Our target is a ParB/Sulfiredoxin domain-containing protein from Halobacteria: MSRIDASSDSPISESPPLERRLPVRVPEERVLRDWLAREIERNAGVVDSGTVPTNATALLDALLSAKPGAAAFLWREQPIRWYRLVLDRDRFVALRPVDGPDDLLWRDVSTDGTLFGVAERVHTEGIDPLDAAGIDAEAIRTYRDELAAGTRFDPLIVRTRRGATPWFVADGNHRATAAALHALETGRYDPMPAYVAVTANPVLEPIVDRARGLLQRLAGRSIGRCGRRGP

Our binder is a nanobody, and it starts as: QVQLQESGGGLVQAGGSLRLSCAGSGRFNGVYLTAWFRQAPGKEREFVSSIELSDGDTVYRDSVKGRFTIARDNAANAVYLQMNSLKPEDTAVYYCAADSSNNDRNYWGQGTQVTVSS

Predicted complex (target, then binder):
């Protein structure tokens, strides 16, 4: 009898998070400053002065210069509500790469369209499928080695429309894939921090508007019936 | 590995028009966004406009909205910036940039000079 025959277990346990699990609403400026500061650390010369600008317009220009595709939604998708949180295992394994052109290869190399599925493929087949696709597999190995050495990652930048699943990684595909690979290799997921941008959902807006109207009518009916003028 | 070549800059009088071109070559698969930036002498580089290549969604800096139009040429590996109603404050070197999610890096062209005389 094989040692693996009797198991339908979850192969990956979850370590206790090092920070709060509950989402914390954060100001957009704080997210952008933190994001740009990390880009400056990774790529000297991203900002000519080597420091994060204090002017909000200059901050946005610098971030767009560093990550034009990843940050472009900041102009397009207002208003945005930002949250800092840690990704539990179920959310993390469901993360998808950013939506993009038809030839975006992260989806094609994945076993199931997720970044975790990319890591599953690397885990079983090595880096050759990623190299053939033109994904920087060396960056993934470098980040994986940093995790194994105890380095903690900067938060992922994650996007979602209100109420929607799955969530999408706007910035951090290589880091997320490396964390997934590390979890597959060790059997243990260390919760990843994220900034989550929550934007309006056009599919849900008519439903939300109807529900809000109903709640307003119920509140108005209750107020009129109860005479709630006292407090 | 992605190479970008800008063209179409020049000298024009205020109120005039220019069309900038950004032609891409090399390993262009995985590029999902092309953008224009500009830098005037003594100033920081600033974002001008971008286009997502999958769905054609566009973004414009407020100061150019309504005057500049970014578009792609489906037949060529190229993106254009049509600049109308030009003003002296539009004078700058214009750079094309491309963002690729495959390699977590962006690519830049050499720049093309636009000079708007009063």
């Amino acid at each position: 009898m094989s040692r693996i025959d009797a198991s339908s277990d979850s192969p990956i346990s979850e370590s206790p998070p090092l920070e709060r699990r509950l989402p914390v609403r954060v100001p957009e400026e704080r997210v952008l400053r933190d994001w740009l500061a990390r880009e400056i650390e990774r790529n000297a010369g991203v900002v000519d002065s080597g420091t994060v600008p204090t002017n909000a317009t200059a901050l946005l220009d610098a971030l767009l210069s560093a990550k034009p595709g990843a940050a472009a939604f900041l102009w397009r998708e207002q208003p945005i509500r930002w949250y800092r949180l840690v990704l539990d295992r179920d959310r993390f394994v469901a993360l998808r790469p950013v939506d993009g052109p038809d030839d975006l290869l992260w989806r094609d190399v994945s076993t199931d369209g997720t970044l975790f599925g990319v890591a599953e493929r690397v885990h079983t087949e090595g880096i050759d499928p990623l190299d053939a696709a033109g994904i920087d597999a060396e960056a993934i190995r470098t980040y994986r080695d940093e995790l194994a050495a105890g380095t903690r990652f900067d938060p992922l930048i994650v996007r979602t429309r209100r109420g929607a699943t799955p969530w999408f990684v706007a910035d951090g595909n290589h880091r997320a894939t490396a964390a997934a690979l590390h979890a597959l290799e060790t059997g243990r997921y260390d919760p990843m921090p994220a900034y989550v941008a929550v934007t309006a959902n056009p599919v849900l807006e008519p439903i939300v508007d109807r529900a809000r109207g109903l709640l307003q009518r119920l509140a108005g009916r209750s107020i009129g019936r109860c005479g709630r003028r006292g407090p | 590995q992605v190479q970008l070549q800008e063209s179409g800059g020049g000298l024009v009088q205020a109120g005039g028009s220019l069309r900038l071109s950004c032609a891409g070559s090399g390993r262009f698969n995985g590029v999902y966004l092309t953008a224009w930036f500009r830098q005037a002498p003594g100033k920081e580089r600033e974002f001008v406009s971008s286009i997502e290549l999958s769905d054609g969604d566009t973004v414009y800096r407020d100061s150019v909205k309504g005057r500049f139009t970014i578009a792609r040429d489906n037949a060529a590996n190229a993106v254009y910036l049509q600049m109308n109603s030009l003003k002296p404050e539009d004078t700058a070197v214009y750079y094309c940039a491309a963002d690729s999610s495959n390699n977590d890096r962006n690519y830049w062209g050499q720049g093309t000079q636009v000079t708007v005389s009063s």

We number residues sequentially along each chain, not by an antibody scheme. Nothing here comes from experiment: every structure and every effect on binding is a computational prediction.

Let's walk around the site. The target's loop at Pro68 and Gly69 meets the binder's CDR1 and CDR3, while the binder's framework covers target Leu64, Ser65 and Trp75. CDR2 reaches target Arg76. Two more target loops take part, one from Val98 to Trp106 and the other from Gly134 to Asp136. We compare each design with the best so far, which we call the baseline.

## Design 1

We begin with N102G, in CDR3, which is expected to enhance affinity. The asparagine lies against target Ile135, its backbone hydrogen-bonded to Asp136 and His174. Glycine only grazes the target, although the binder's Asn103 gains a hydrogen bond to the backbone of target Gly134. Perhaps a smaller, more flexible residue lets the loop settle more comfortably. Gly102 enters the baseline.

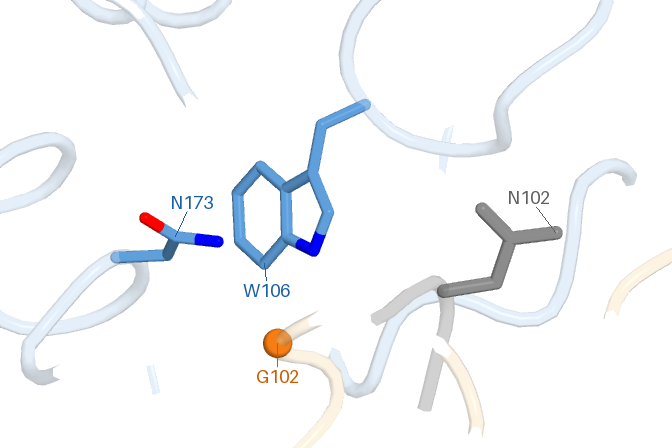
N102G near target Trp106 and Asn173, with the old binder laid onto the new pose, the old side chain gray, the new one orange and target residues blue. In every panel, a dashed line is a polar contact in that particular model; the text follows the consensus of the predictions, so the two can differ.

## Design 2

Next comes Y32F/D57L/N103L, and it is expected to reduce affinity. In CDR1, Phe32 lacks the tyrosine's hydroxyl and loses the hydrogen bond to target Gly69. In CDR2, Leu57 lets go of target Arg76. In CDR3, Leu103 gives up hydrogen bonds to the backbone of target Gly134 and Asp136. All three swaps remove polar groups, so we can't single one out, and we keep the baseline.

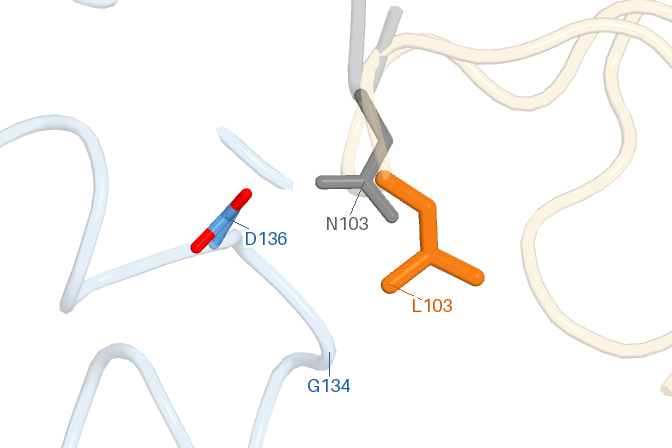
N103L beside target Gly134 and Asp136, with the old binder superimposed on the new pose.

## Design 3

G30L/S101P is expected to enhance affinity. Gly30 in CDR1 has no lasting contact, whereas leucine reaches target Leu105, a natural hydrophobic partner. In CDR3, proline trades the serine's contact with target Leu104 for Val98 and keeps the backbone hydrogen bond to target Trp106. The binder's Gly102 also picks up backbone bonds to target Asp136 and His174. We carry both swaps forward.

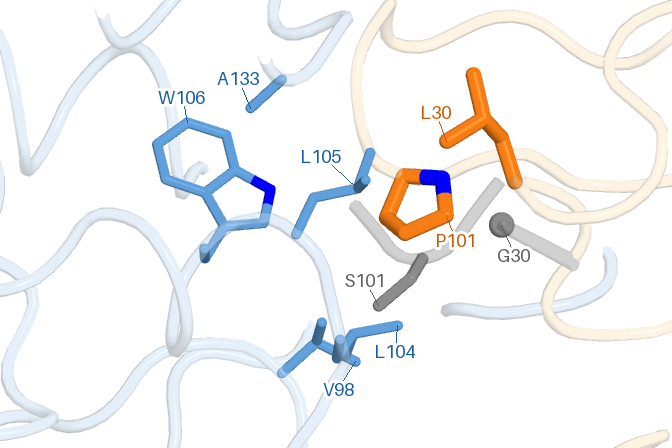
G30L and S101P with target Val98, Leu104, Leu105 and Trp106.

## Design 4

With L33V/R105K, affinity is expected to stay about the same. The shorter Val33 in CDR1 still touches target Gly69 but no longer reaches Pro68. At position 105 in CDR3, neither arginine nor lysine holds on to the target, and the charge is preserved. The baseline stands.

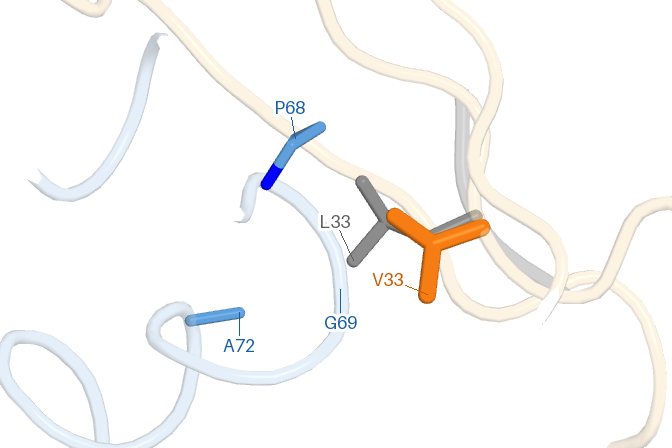
L33V beside target Pro68, Gly69 and Ala72.

## Design 5

Now take L33V/N103L/R105K, which is expected to enhance affinity. Only N103L separates it from design 4, so leucine appears to help in this setting, despite being part of design 2. Its own contacts don't tell us why: like asparagine, it just brushes target Gly134, Asp136 and His174. Elsewhere, the binder's Leu30 reaches target Gly134, and its Asp57 forms a salt bridge with target Arg76. All three swaps join the baseline.

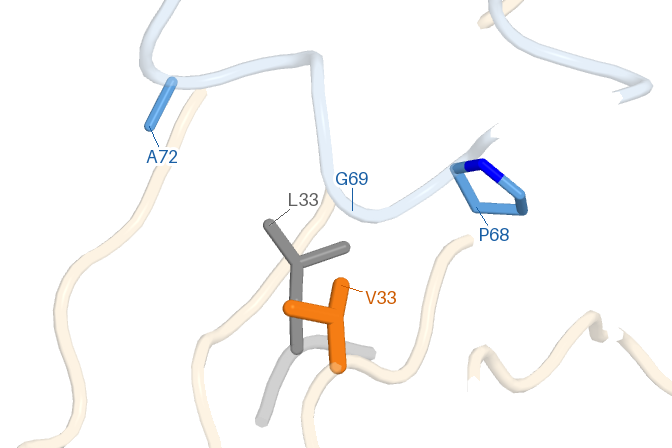
L33V in this design, with target Pro68, Gly69 and Ala72.

## Design 6

The CDR3 pair S100D/N106V is expected to enhance affinity. Position 100 has no stable target contact before or after. Val106 gives up the asparagine's hydrogen bond to the backbone of target Ala66 but stays against Pro68, whose nonpolar ring may suit it. The binder's Arg27 also gains a hydrogen bond to target Gly134, and its Leu30 meets target Leu104. We keep both swaps without dividing the credit.

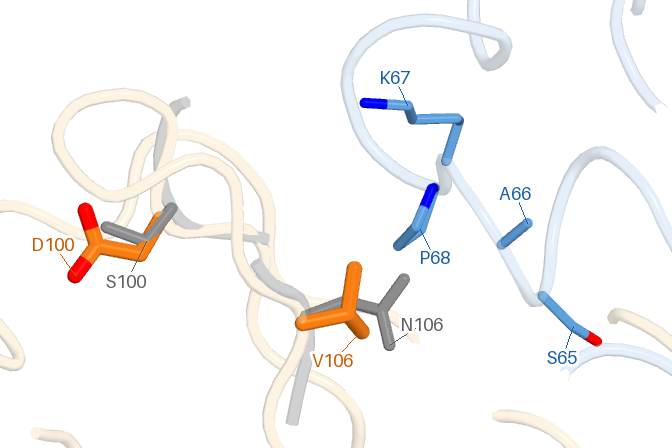
N106V and S100D with the target stretch from Ser65 to Pro68.

## Design 7

L53M/D57E/D104P is expected to reduce affinity sharply. The binder's Asp104, in CDR3, forms salt bridges with target Arg42 and Lys67; proline can make neither and rests on target Asp136. In CDR2, Met53 loses the leucine's contact with target Pro101, while Glu57 gains a salt bridge to target Arg76. The whole binder also shifts. Losing the charge at 104 is a plausible cause, though it isn't tested alone. We take none of these.

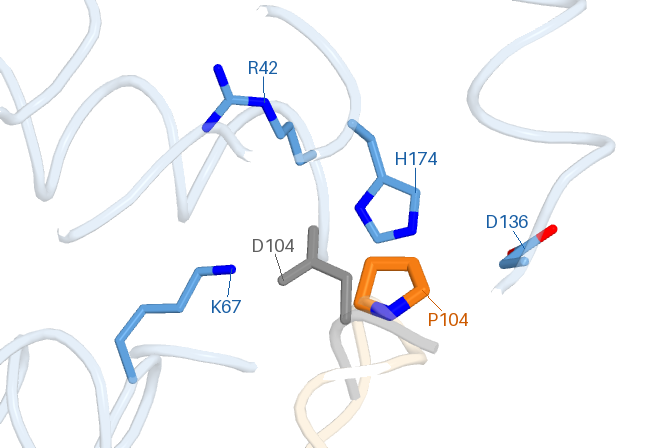
D104P among target Arg42, Lys67, Asp136 and His174.

## Design 8

The reversion P101S is expected to leave affinity essentially unchanged. Proline sits against target Leu105, and serine hydrogen-bonds to target Trp106 instead. Either seems acceptable, which hints that Leu30 matters more in design 3, although the surrounding sequence now differs. The baseline keeps its proline.

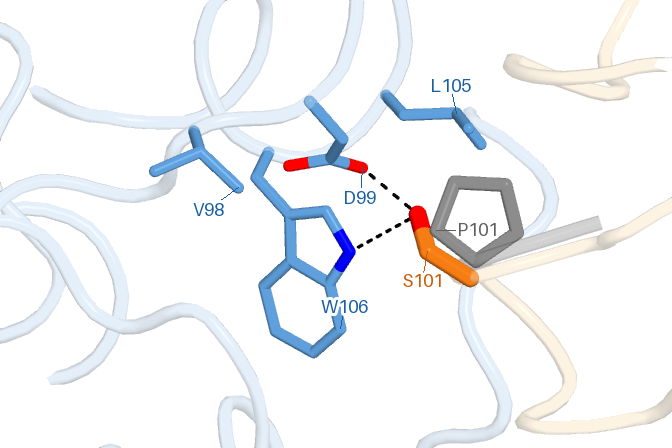
P101S with target Val98, Asp99, Leu105 and Trp106.

## Design 9

What about E52Y/D99M? Little change in affinity is expected. In CDR2, Tyr52 loses the salt bridge to target Arg76, but it removes a negative charge near target Asp99 and hydrogen-bonds to the backbone of target Gly69 and Ala72. In CDR3, Met99 stays on target Pro68 but loses the aspartate's bond to Gly69. Gains and losses may cancel, and the baseline holds.

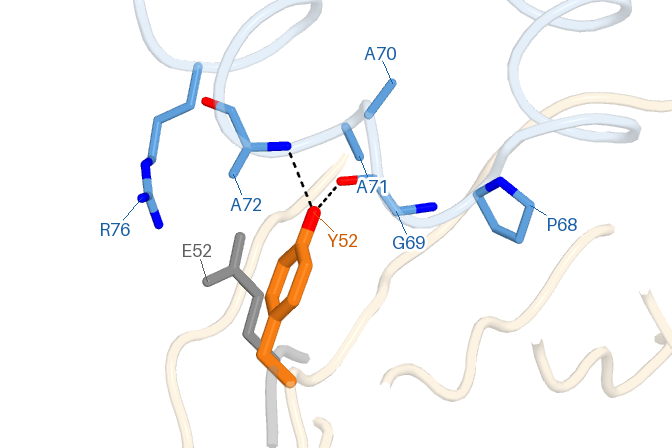
E52Y with target Gly69, Ala72 and Arg76.

## Design 10

Y32I/A35S/V106N is expected to reduce affinity. By now the binder's Tyr32 lies across target Val98 through Pro101, plus Leu104 and Leu105, and hydrogen-bonds to the Leu104 backbone. Isoleucine hardly reaches that loop. Ser35 in CDR1, like alanine, only skims target Pro68, and Asn106 restores the bond to target Ala66. Lost aromatic packing could explain the result, but so could undoing Val106. We set this design aside.

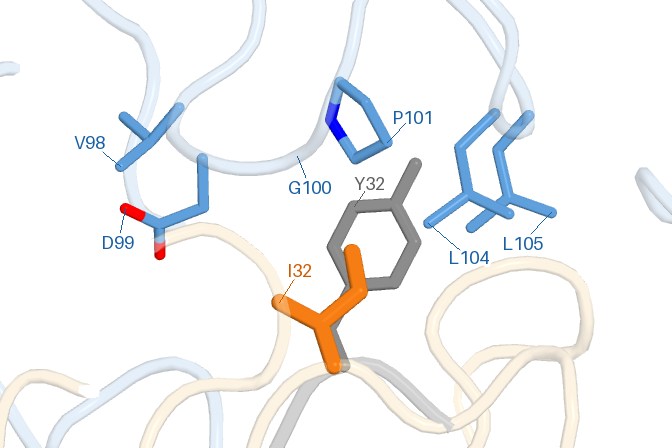
Y32I facing target Val98 through Pro101, Leu104 and Leu105.

## Design 11

Here we have Y32R/G102S, expected to reduce affinity. Arg32 touches target Gly69 and Asp99, without the tyrosine's broad coverage or its hydrogen bond. Ser102 keeps both of the glycine's backbone bonds and adds contact with target Ile135. The visible loss is at 32, but design 1 suggests that a side chain at 102 may also cost something. Neither swap is kept.

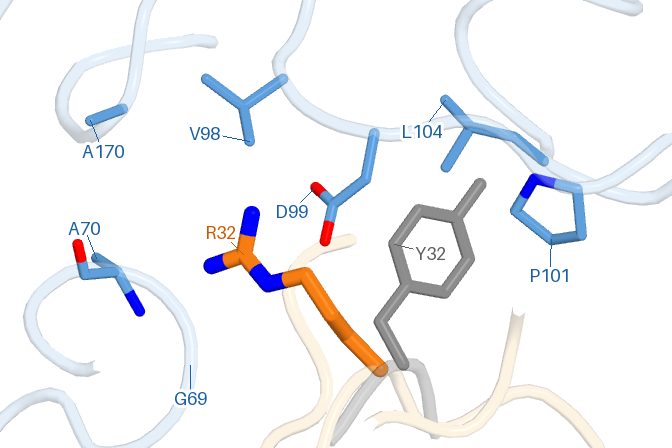
Y32R with target Gly69, Val98, Asp99 and Leu104.

## Design 12

For Y32S/S54T/L103Q, expected affinity is about level with the baseline. Ser32 loses all the tyrosine's contacts, and Thr54 in CDR2 keeps target Pro101 but not Gly100. Gln103 stays against target Asp136 and adds a hydrogen bond to the Gly134 backbone. That may compensate, but the contacts don't fully explain the tie. So Tyr32 is not indispensable, though the baseline stays as it is.

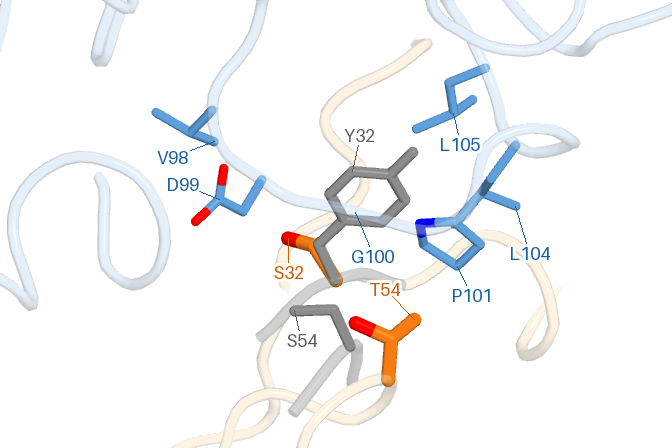
Y32S and S54T beside target Val98 through Pro101, Leu104 and Leu105.

## Design 13

Y32N/G102L is expected to reduce affinity greatly. The binder can't be placed reliably, so we have no new contacts to read. Asparagine removes the aromatic ring at 32, and leucine may crowd the spot where the binder's backbone approaches target Asp136 and His174. We stay with the baseline.

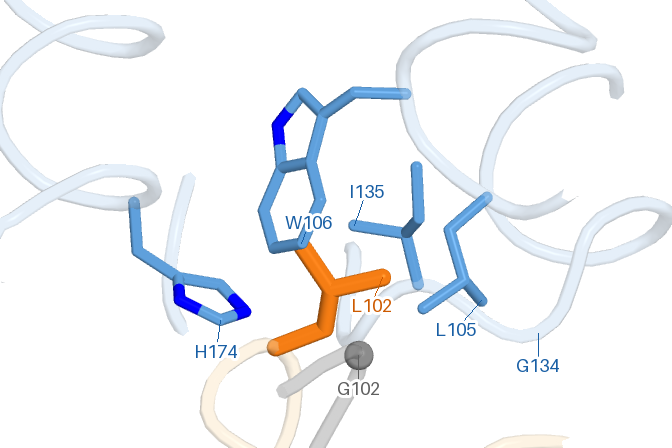
G102L, laid onto the earlier design's pose, near target Trp106, Ile135 and His174.

## Design 14

A single CDR1 swap, N29E, is expected to make no real difference to affinity. Both residues only graze target Leu104, so this position probably lies too far toward the rim for the added charge to matter. We keep Asn29.

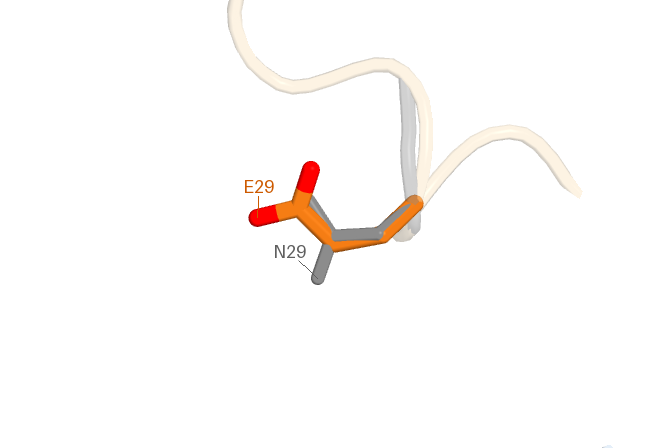
N29E, with no target residue close enough to draw.

## Design 15

Turning to P101Y/V106Y, we find it is expected to reduce affinity substantially. Tyr101 meets target Gly69 and Val98 in place of Leu105. Tyr106 keeps the valine's contact with target Pro68 and adds a hydrogen bond to Lys67. But the binder moves, and its Arg27 and Leu30 lose target Gly134 and Leu104, respectively. Two large rings may be more than CDR3 can fit here, and we drop both.

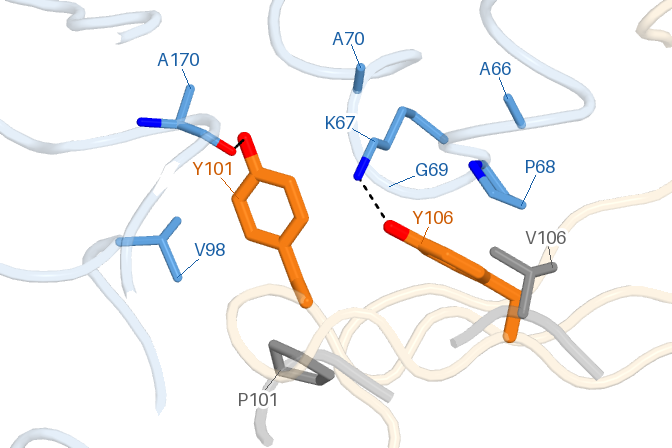
P101Y and V106Y with target Lys67, Pro68, Gly69 and Val98.

## Design 16

Y32I/P101V is expected to reduce affinity by a wide margin. No dependable bound arrangement emerges. In the baseline, both original residues touch target Leu105, so replacing them together may undermine CDR1 and CDR3 on the same patch. That remains an inference, and neither swap is kept.

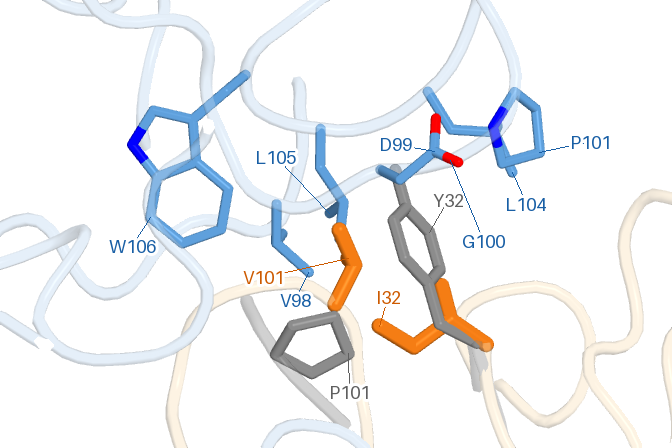
Y32I and P101V, laid onto the earlier design's pose, near target Val98, Leu104, Leu105 and Trp106.

## What this target wants

The best overall is design 6, carrying G30L/L33V/S100D/S101P/N102G/N103L/R105K/N106V, with predicted affinity far above that of the start.

Its sequence is: QVQLQESGGGLVQAGGSLRLSCAGSGRFNLVYVTAWFRQAPGKEREFVSSIELSDGDTVYRDSVKGRFTIARDNAANAVYLQMNSLKPEDTAVYYCAADDPGLDKVYWGQGTQVTVSS

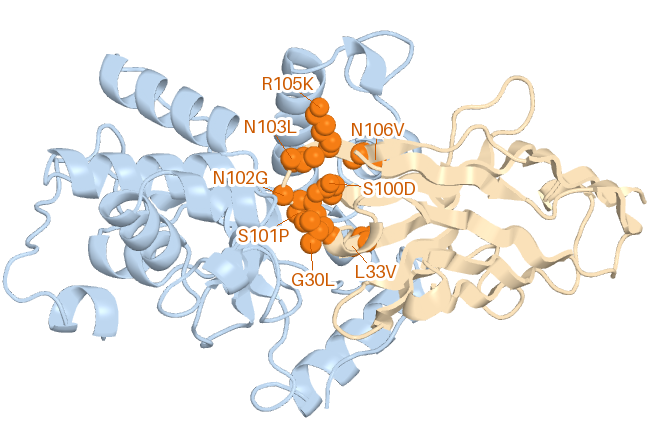
The whole final complex, with the target pale blue, the binder pale orange and side chains that differ from the start as orange spheres.

The predictions favor a binder that covers the target's nonpolar patches. In the framework, which no swap tests, Phe37 and Phe47 lie over target Leu64, Pro68 and Trp75, and Arg61 pairs with target Asp61. In CDR1, hydrophobic Leu30 and aromatic Tyr32 cover the loop around target Leu104 and Leu105. Every design replacing that tyrosine fares worse except the one with serine, though all include other swaps.

In CDR3, the clearest predicted preferences are glycine at 102, whose backbone bonds to target Asp136 and His174, and leucine over asparagine at 103. With less certainty, the predictions favor compact proline or serine at 101, an acidic residue at 104 facing target Arg42 and Lys67, and a small hydrophobic residue at 106 against target Pro68.

They argue against bulk at 102, paired aromatics at 101 and 106, proline at 104, and branched replacements at 32 and 101 together, although each warning comes from a design with several swaps.